The target is the Activator of Hsp90 ATPase homologue 1/2-like C-terminal domain-containing protein from Planctobacterium marinum, possibly just one domain of it: MLHFALEGTFNDNVDNLFSAWHEPKKLINWFNLNDLVIGQIMSDFRVGGKFRFHLYDVAGESHILMGEYMDIQPNTRLQFSWQWVGEPHLSEVEVLFDDVDARTTNIQLIHSGFDDEEDKVLHHQAWLGCLDRLVLASR

The starting design is an 83-residue minibinder: SLNVKLTKEEVEAKLKLAEKLLELGKKDPVVALSVIFEVGYLLYFVKRNIPEEEKEEILKKAKKIFPNAEEILKEYEKKVEEQ

Predicted starting complex, target first:
Amino acid sequence: MLHFALEGTFNDNVDNLFSAWHEPKKLINWFNLNDLVIGQIMSDFRVGGKFRFHLYDVAGESHILMGEYMDIQPNTRLQFSWQWVGEPHLSEVEVLFDDVDARTTNIQLIHSGFDDEEDKVLHHQAWLGCLDRLVLASR
Amino acid sequence: SLNVKLTKEEVEAKLKLAEKLLELGKKDPVVALSVIFEVGYLLYFVKRNIPEEEKEEILKKAKKIFPNAEEILKEYEKKVEEQ
């Protein structure tokens, strides 16, 4: 199974950055994937809880990203599954938060479980753009 | 560090996408907010990354699509610029 890892340094404290990954009012600031813009967010933020994010294309069609939270360690680690509704493939995301200091957090993202190189490359590009929005919008 | 690169043409295409998505936002305030943040991101990207010669054309097109584009950019700048 194929994977990639990304790492970024963010000018914000770890509590703000960790909450940006699960609070709907924060997610709308940064969680856009390629040409898809996030709209409705449903999230049961607990281990075993599920999320569904509605992302919209220009035709007005909803692409639903769903997953399950597999691990939640406050301000340290998130792990969740990743599946597009209507597609059979399921992958996994791990996000590691490193509390460097009161103004700086390092984030490492690992997306694993791809069985196709093209799909991996598309998701890699999507995450790069998505995290760039987080870097620019985080405090 | 992340290294996102968008050409003038890609930014213009994304602004047109945002225009179409804003139509959806008339029915859903969450989508409207997401589109506004996306426009803010694109305008800030232009300010920081697009060559000066091309910048004016993009900003002119953005103002035609979003009459309050300058306000959107200013609010986005407040959000991304630290104290």
């Amino acid at each position: 199974m194929l994977h990639f890892a990304l790492e970024g340094t963010f000018n914000d404290n770890v509590d703000n950055l960790f909450s940006a990954w699960h609070e709907p009012k924060k997610l709308i600031n940064w969680f856009n994937l390629n040409d898809l813009v996030i709209g409705q967010i449903m999230s049961d933020f607990r281990v075993g809880g599920k999320f569904r994010f509605h992302l919209y294309d220009v035709a007005g069609e909803s692409h639903i990203l769903m997953g399950e939270y597999m691990d939640i360690q406050p301000n340290t680690r998130l792990q969740f599954s990743w599946q597009w509704v209507g597609e059979p493939h399921l992958s996994e995301v791990e996000v590691l938060f490193d509390d460097v200091d009161a103004r700086t957090t390092n984030i490492q993202l690992i997306h694993s479980g791809f069985d196709d190189e093209e799909d991996k490359v598309l998701h890699h590009q999507a995450w790069l753009g998505c995290l760039d929005r987080l870097v620019l919008a985080s405090r | 560090s992340l290294n996102v690169k968008l050409t003038k043409e890609e930014v213009e295409a994304k602004l047109k996408l945002a225009e179409k998505l804003l139509e959806l936002g008339k029915k859903d305030p969450v989508v409207a907010l997401s589109v506004i943040f996306e426009v803010g991101y694109l305008l800030y990207f232009v300010k920081r990354n697009i060559p000066e010669e091309e910048k004016e054309e993009i900003l002119k097109k953005a103002k035609k699509i979003f009459p309050n584009a300058e306000e959107i950019l200013k609010e986005y700048e407040k959000k991304v610029e630290e104290q």

The site spans the target's helical residues I28, N29 and L128 to L136, strand residues including V37, I38 and Y56, and loop residues such as N32, D35 and V58. All structures and outcomes here are computed predictions, plausible but untested by experiment. Each mutant is built on the current lead, the best binder design so far, and compared with it.

## The two ends

Q: What do N3F, in the opening loop, and Q83N, at the C-terminus, do?

A: The modelled interaction gets stronger. N3 has no steady contact, whereas F3 lies against the target's E7, G8, F10, L128, L131, D132 and V135, and its backbone hydrogen-bonds to D132. A broad ring plausibly suits this partly hydrophobic patch. N83 turns a glancing contact with the target's R139 into a hydrogen bond and adds one to the target's N11 backbone. Either substitution could contribute, and both carry forward.

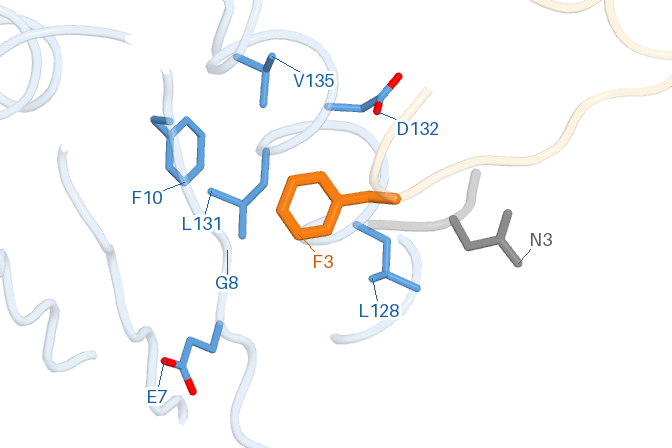
N3F with target residues including F10, L128, L131 and V135, showing the old side chain in gray, the new in orange and the target in blue. Each close-up shows one of several predicted models, with close polar atoms joined by dashes; the description keeps to bonds found in a majority of the models.

## Positions 3 and 17

Q: How does F3A fare with L17F in helix 1?

A: This mutant is a poorer predicted binder. Alanine keeps none of the ring's contacts, while F17 meets the target's D35 and V58 just as leucine does. The missing ring is the likelier cause, though this pair cannot settle it.

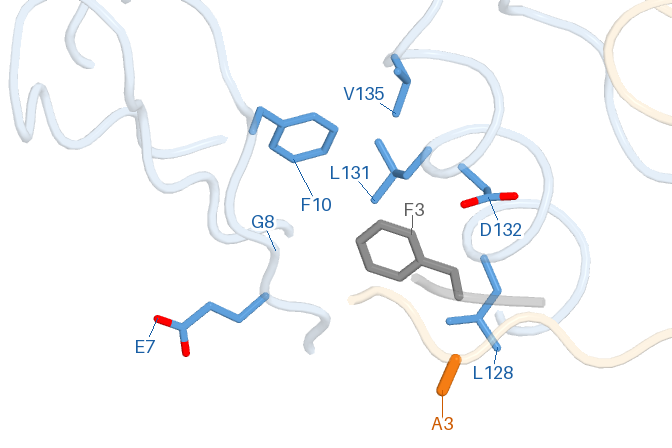
F3A with target residues including F10, L128, L131 and V135.

## Methionine at 3

Q: What about F3M alone?

A: It is predicted to weaken binding greatly. Methionine is hydrophobic too, yet finds no steady contact, even as the binder's L2 regains the target's L131. The patch seems to favor a flat, rigid ring over a flexible chain.

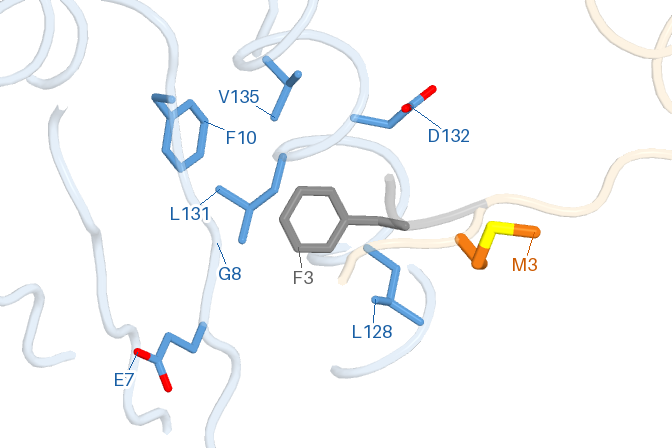
F3M with target residues including F10, L128, L131 and V135.

## Positions 1 and 35

Q: What happens with S1E at the N-terminus and V35T in helix 2?

A: The modelled interaction gets weaker. S1 hydrogen-bonds to the target's D132, but glutamate drops that bond, perhaps through charge repulsion. The more polar T35 only grazes the target's V37, which valine rests against. The binder's Y41 also loses its hydrogen bond to D132.

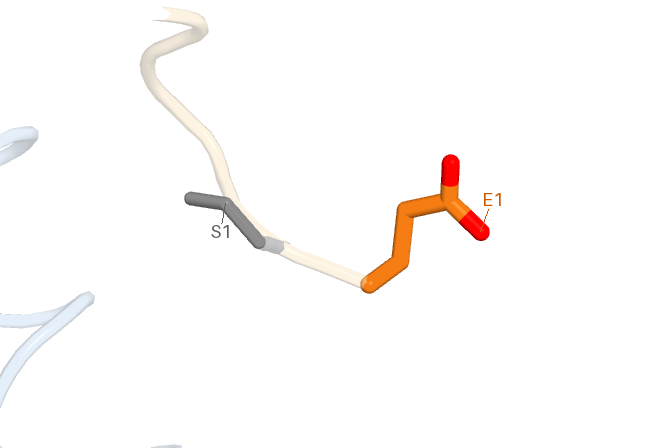
S1E, with the old binder overlaid on the new pose and no target residue near enough to draw.

## Positions 41 and 82

Q: What follows from Y41H in helix 2 and E82D in helix 4?

A: Predicted binding weakens. Y41 lies along the target's D132, R133 and L136 and hydrogen-bonds to D132. Histidine keeps R133 and L136 but loses D132, probably because it is shorter. D82 gives up only a faint touch on the target's R139, so suspicion falls mainly on Y41H.

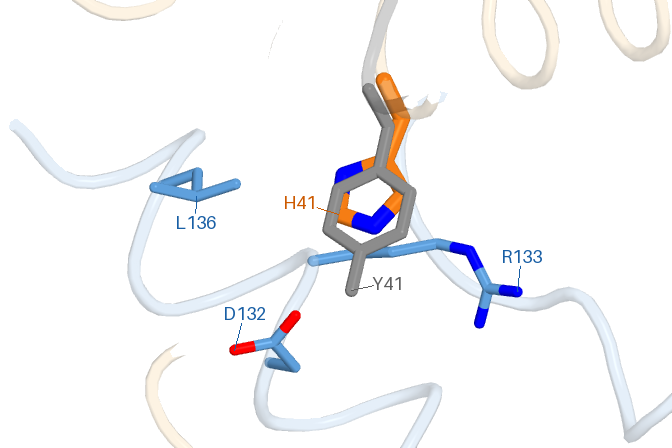
Y41H with the target's D132, R133 and L136.

## Asparagine at 79

Q: What does K79N do in helix 4?

A: Predicted binding stays about the same. K79 hydrogen-bonds to the target's N29, and N79 makes no steady contact. That bond apparently adds little, and the current lead stays.

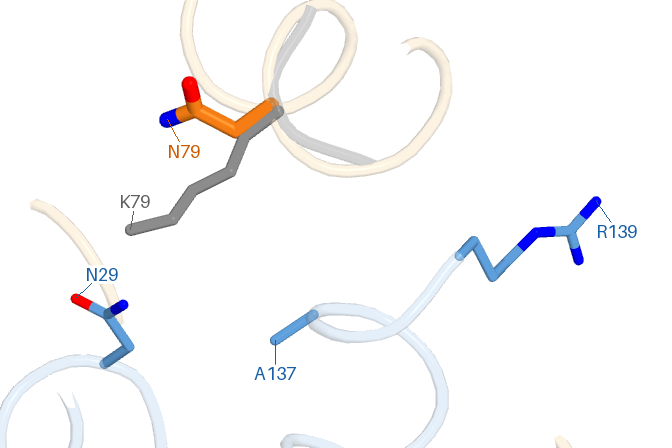
K79N with the target's N29, A137 and R139.

## Aspartate at 38

Q: How does E38D in helix 2 compare?

A: It makes a poorer predicted binder. E38 both forms a salt bridge with the target's R133 and hydrogen-bonds to its N32. Aspartate, one carbon shorter, keeps only the salt bridge, suggesting that reach matters as well as charge.

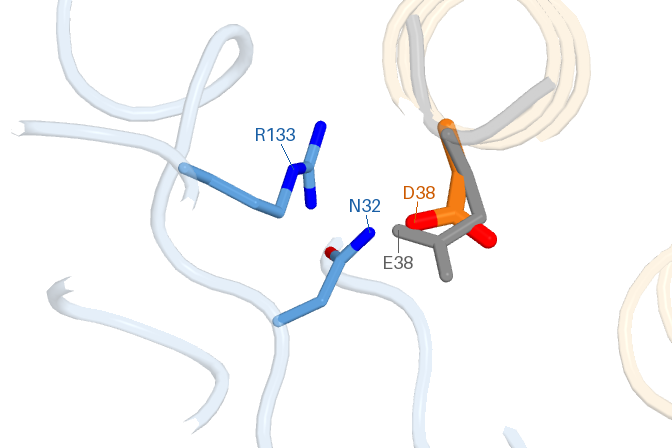
E38D with the target's N32 and R133.

## Positions 31 and 76

Q: What about V31K in helix 2 with Y76G in helix 4?

A: The modelled interaction gets far weaker, and the binder can no longer be placed reliably. In the current lead, V31 rests on the target's Y56 and Y76 on its L136. Charge at a hydrophobic contact could hurt, as could a helix-loosening glycine, but the effects cannot be separated.

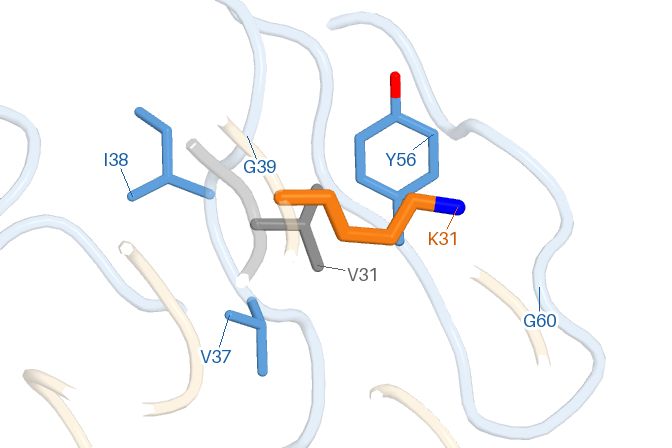
V31K with the target's V37, I38, G39, Y56 and G60.

## Positions 31 and 41

Q: How do V31I and Y41Q fare, both in helix 2?

A: The result is a much poorer predicted binder, again with an uncertain placement. Isoleucine adds bulk where valine meets the target's Y56. Glutamine removes the ring spanning the target's D132, R133 and L136. That looks the more drastic change, but neither is tested alone.

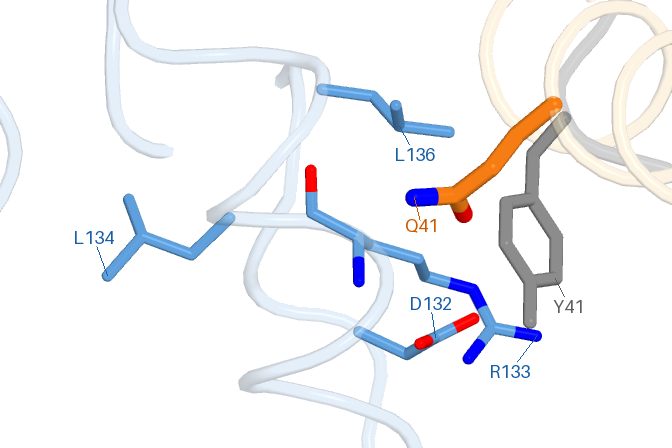
Y41Q overlaid on the earlier design's pose, with the target's D132, R133, L134 and L136.

## Valine at 21

Q: What does L21V do in helix 1?

A: It is predicted to strengthen binding. Leucine touches the target's V37, D57 and V58, while valine sits on V37 and Y56. A compact hydrophobic group may fit these strand residues more neatly. This mutant becomes the current lead.

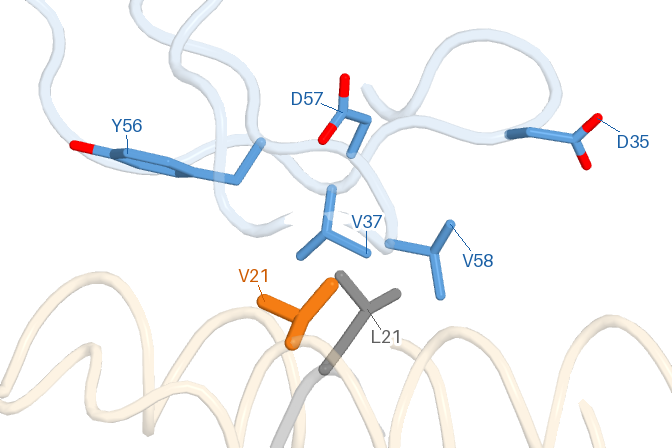
L21V with the target's D35, V37, Y56, D57 and V58.

## Serine at 21

Q: And V21S?

A: Predicted binding falls sharply. Serine loses the target's Y56 and only brushes its V37, probably being too small and polar to cover them. Farther away, the binder's F3 loses contact with the target's V135.

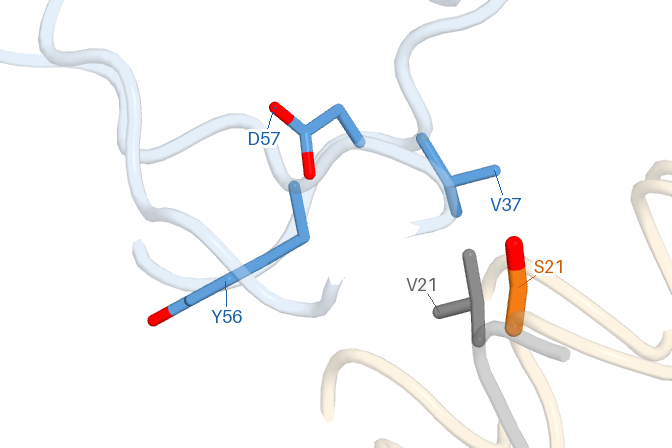
V21S with the target's V37, Y56 and D57.

## Positions 14 and 38

Q: What happens when K14V in helix 1 joins E38L?

A: The modelled interaction gets much weaker, leaving no dependable binding pose. The current lead pairs K14 with the target's D35, and E38 with its R133 and N32. Hydrophobic side chains can supply neither the salt bridges nor the hydrogen bond.

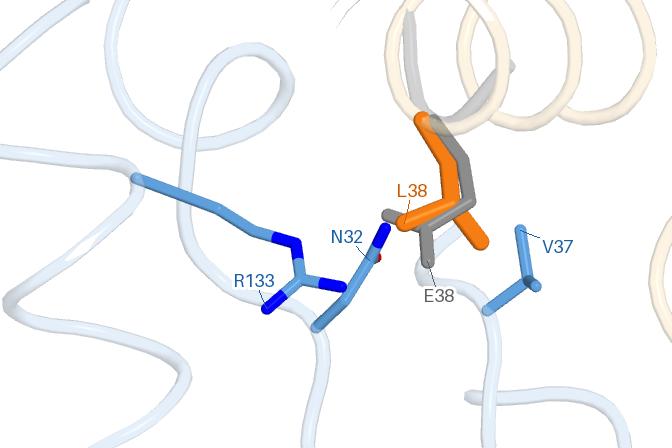
E38L overlaid on the earlier design's pose, with the target's N32, V37 and R133.

## Positions 3 and 81

Q: How does F3M behave alongside E81K in helix 4?

A: This is a far poorer predicted binder. M3 again misses the target patch that F3 covers, and the binder's S1 and L2 lose hydrogen bonds to the target's D132. K81 gains only a glancing touch on the target's R139. The earlier single substitution suggests F3M is enough to explain the drop.

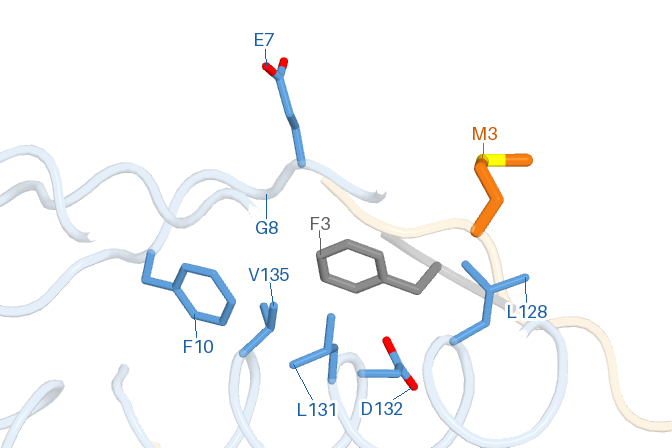
F3M with target residues including L128, L131, D132 and V135.

## Leucine at 38

Q: What does E38L do by itself?

A: It is predicted to weaken binding severely. Leucine merely skims the target's N32 and V37, and both the N32 hydrogen bond and the R133 salt bridge vanish. Since aspartate keeps the bridge and costs less, the negative charge appears important.

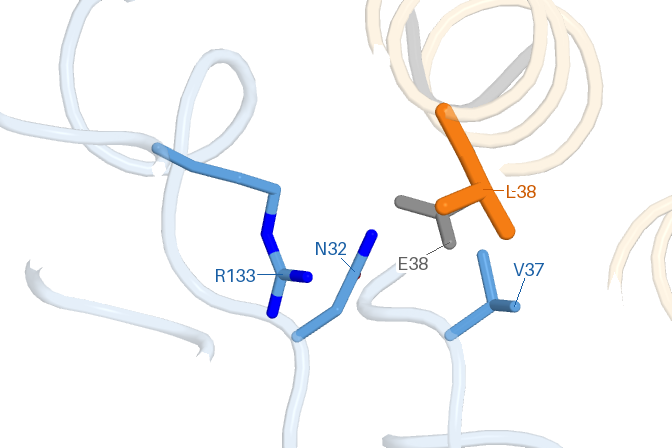
E38L with the target's N32, V37 and R133.

## Positions 1 and 34

Q: What about S1E with S34T in helix 2?

A: The modelled interaction gets far weaker. E1 again loses the hydrogen bond to the target's D132, and the binder's L2 and F3 slip off the target's V135. Like serine, T34 touches the target's I38 and hydrogen-bonds to its backbone. Its extra methyl might crowd the site, but the contacts do not explain so large a drop.

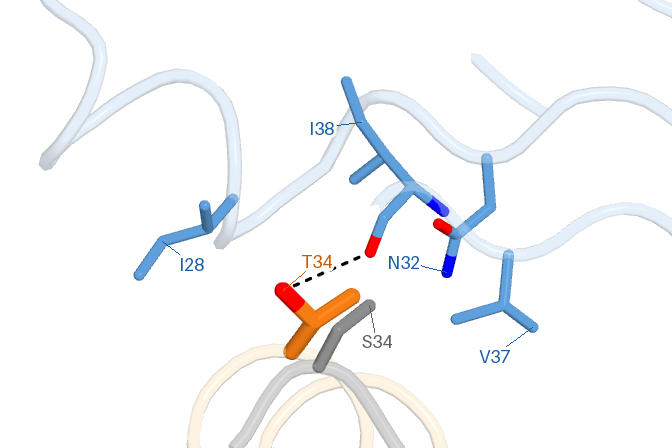
S34T with the target's I28, N32, V37 and I38.

## Positions 13 and 45

Q: What comes of A13R in helix 1 and F45K in helix 2?

A: Together they are predicted to strengthen binding. A13 has no steady contact, but R13 forms a salt bridge with the target's D35. F45 hardly reaches the target's D132, whereas K45 pairs with its charge. These gains plausibly outweigh some lost contacts and the binder's K14 coming near the target's like-charged R133. Neither is tested alone, and both enter the current lead.

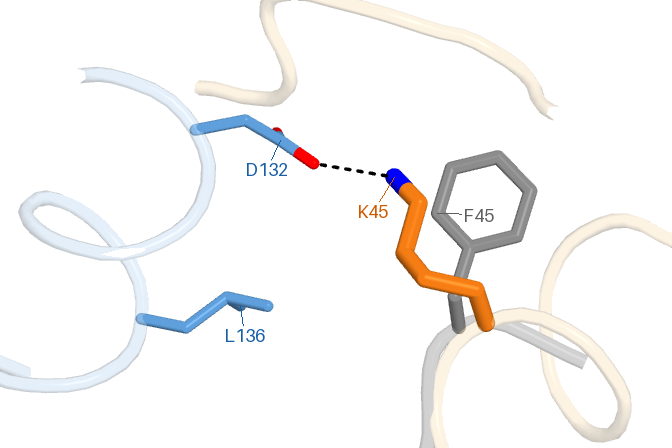
F45K with the target's D132 and L136.

## Positions 21 and 33

Q: How do V21F and L33E, in helix 2, compare?

A: The modelled interaction is essentially unchanged. F21 keeps the target's V37 and Y56 and adds D57 and V58, while E33 touches the target's I28 as leucine does. The binder's R13, K14 and L17 each lose a contact. Gains and losses may cancel, and the current lead stays.

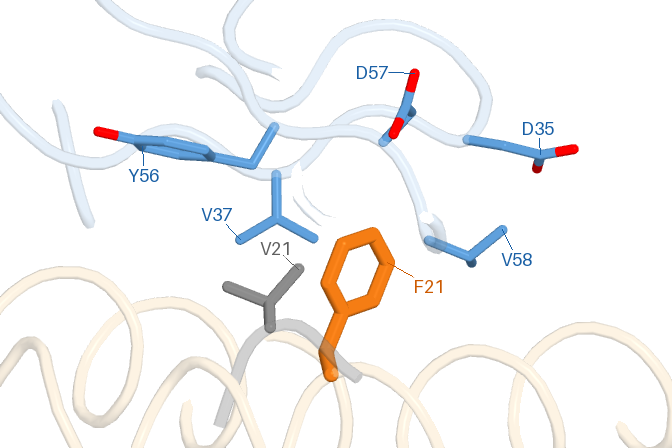
V21F with the target's D35, V37, Y56, D57 and V58.

## What the target wants

The best design carries N3F, A13R, L21V, F45K and Q83N. It is a far better predicted binder than the start, with a confidently modelled interface: SLFVKLTKEEVERKLKLAEKVLELGKKDPVVALSVIFEVGYLLYKVKRNIPEEEKEEILKKAKKIFPNAEEILKEYEKKVEEN

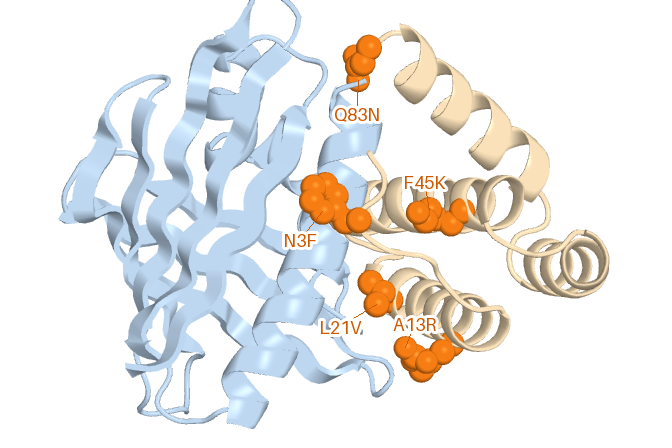
The final complex, with the target pale blue, the binder pale orange and side chains that differ from the start as orange spheres.

The clearest predicted preferences come from single substitutions. Binder position 3 favors phenylalanine against the target's L128, L131 and V135. Position 21 favors a hydrophobic group on the target's V37 and Y56, with valine ahead of leucine and phenylalanine tolerated in one pairing. Position 38 favors glutamate, which reaches both N32 and R133 on the target. The binder's K79 seems dispensable.

Paired substitutions give softer evidence. The predictions favor tyrosine at 41 along the target's D132, R133 and L136, and positive side chains at 13 and 45 facing its D35 and D132. They also support keeping the binder's S1, V31 and S34.

The predictions argue against methionine at 3, serine at 21, and a shorter or hydrophobic side chain at 38, and less firmly against an acidic residue at 1. Overall, they favor well-fitted hydrophobic groups on the target's nonpolar patches, and opposite charges long enough to reach its charged residues.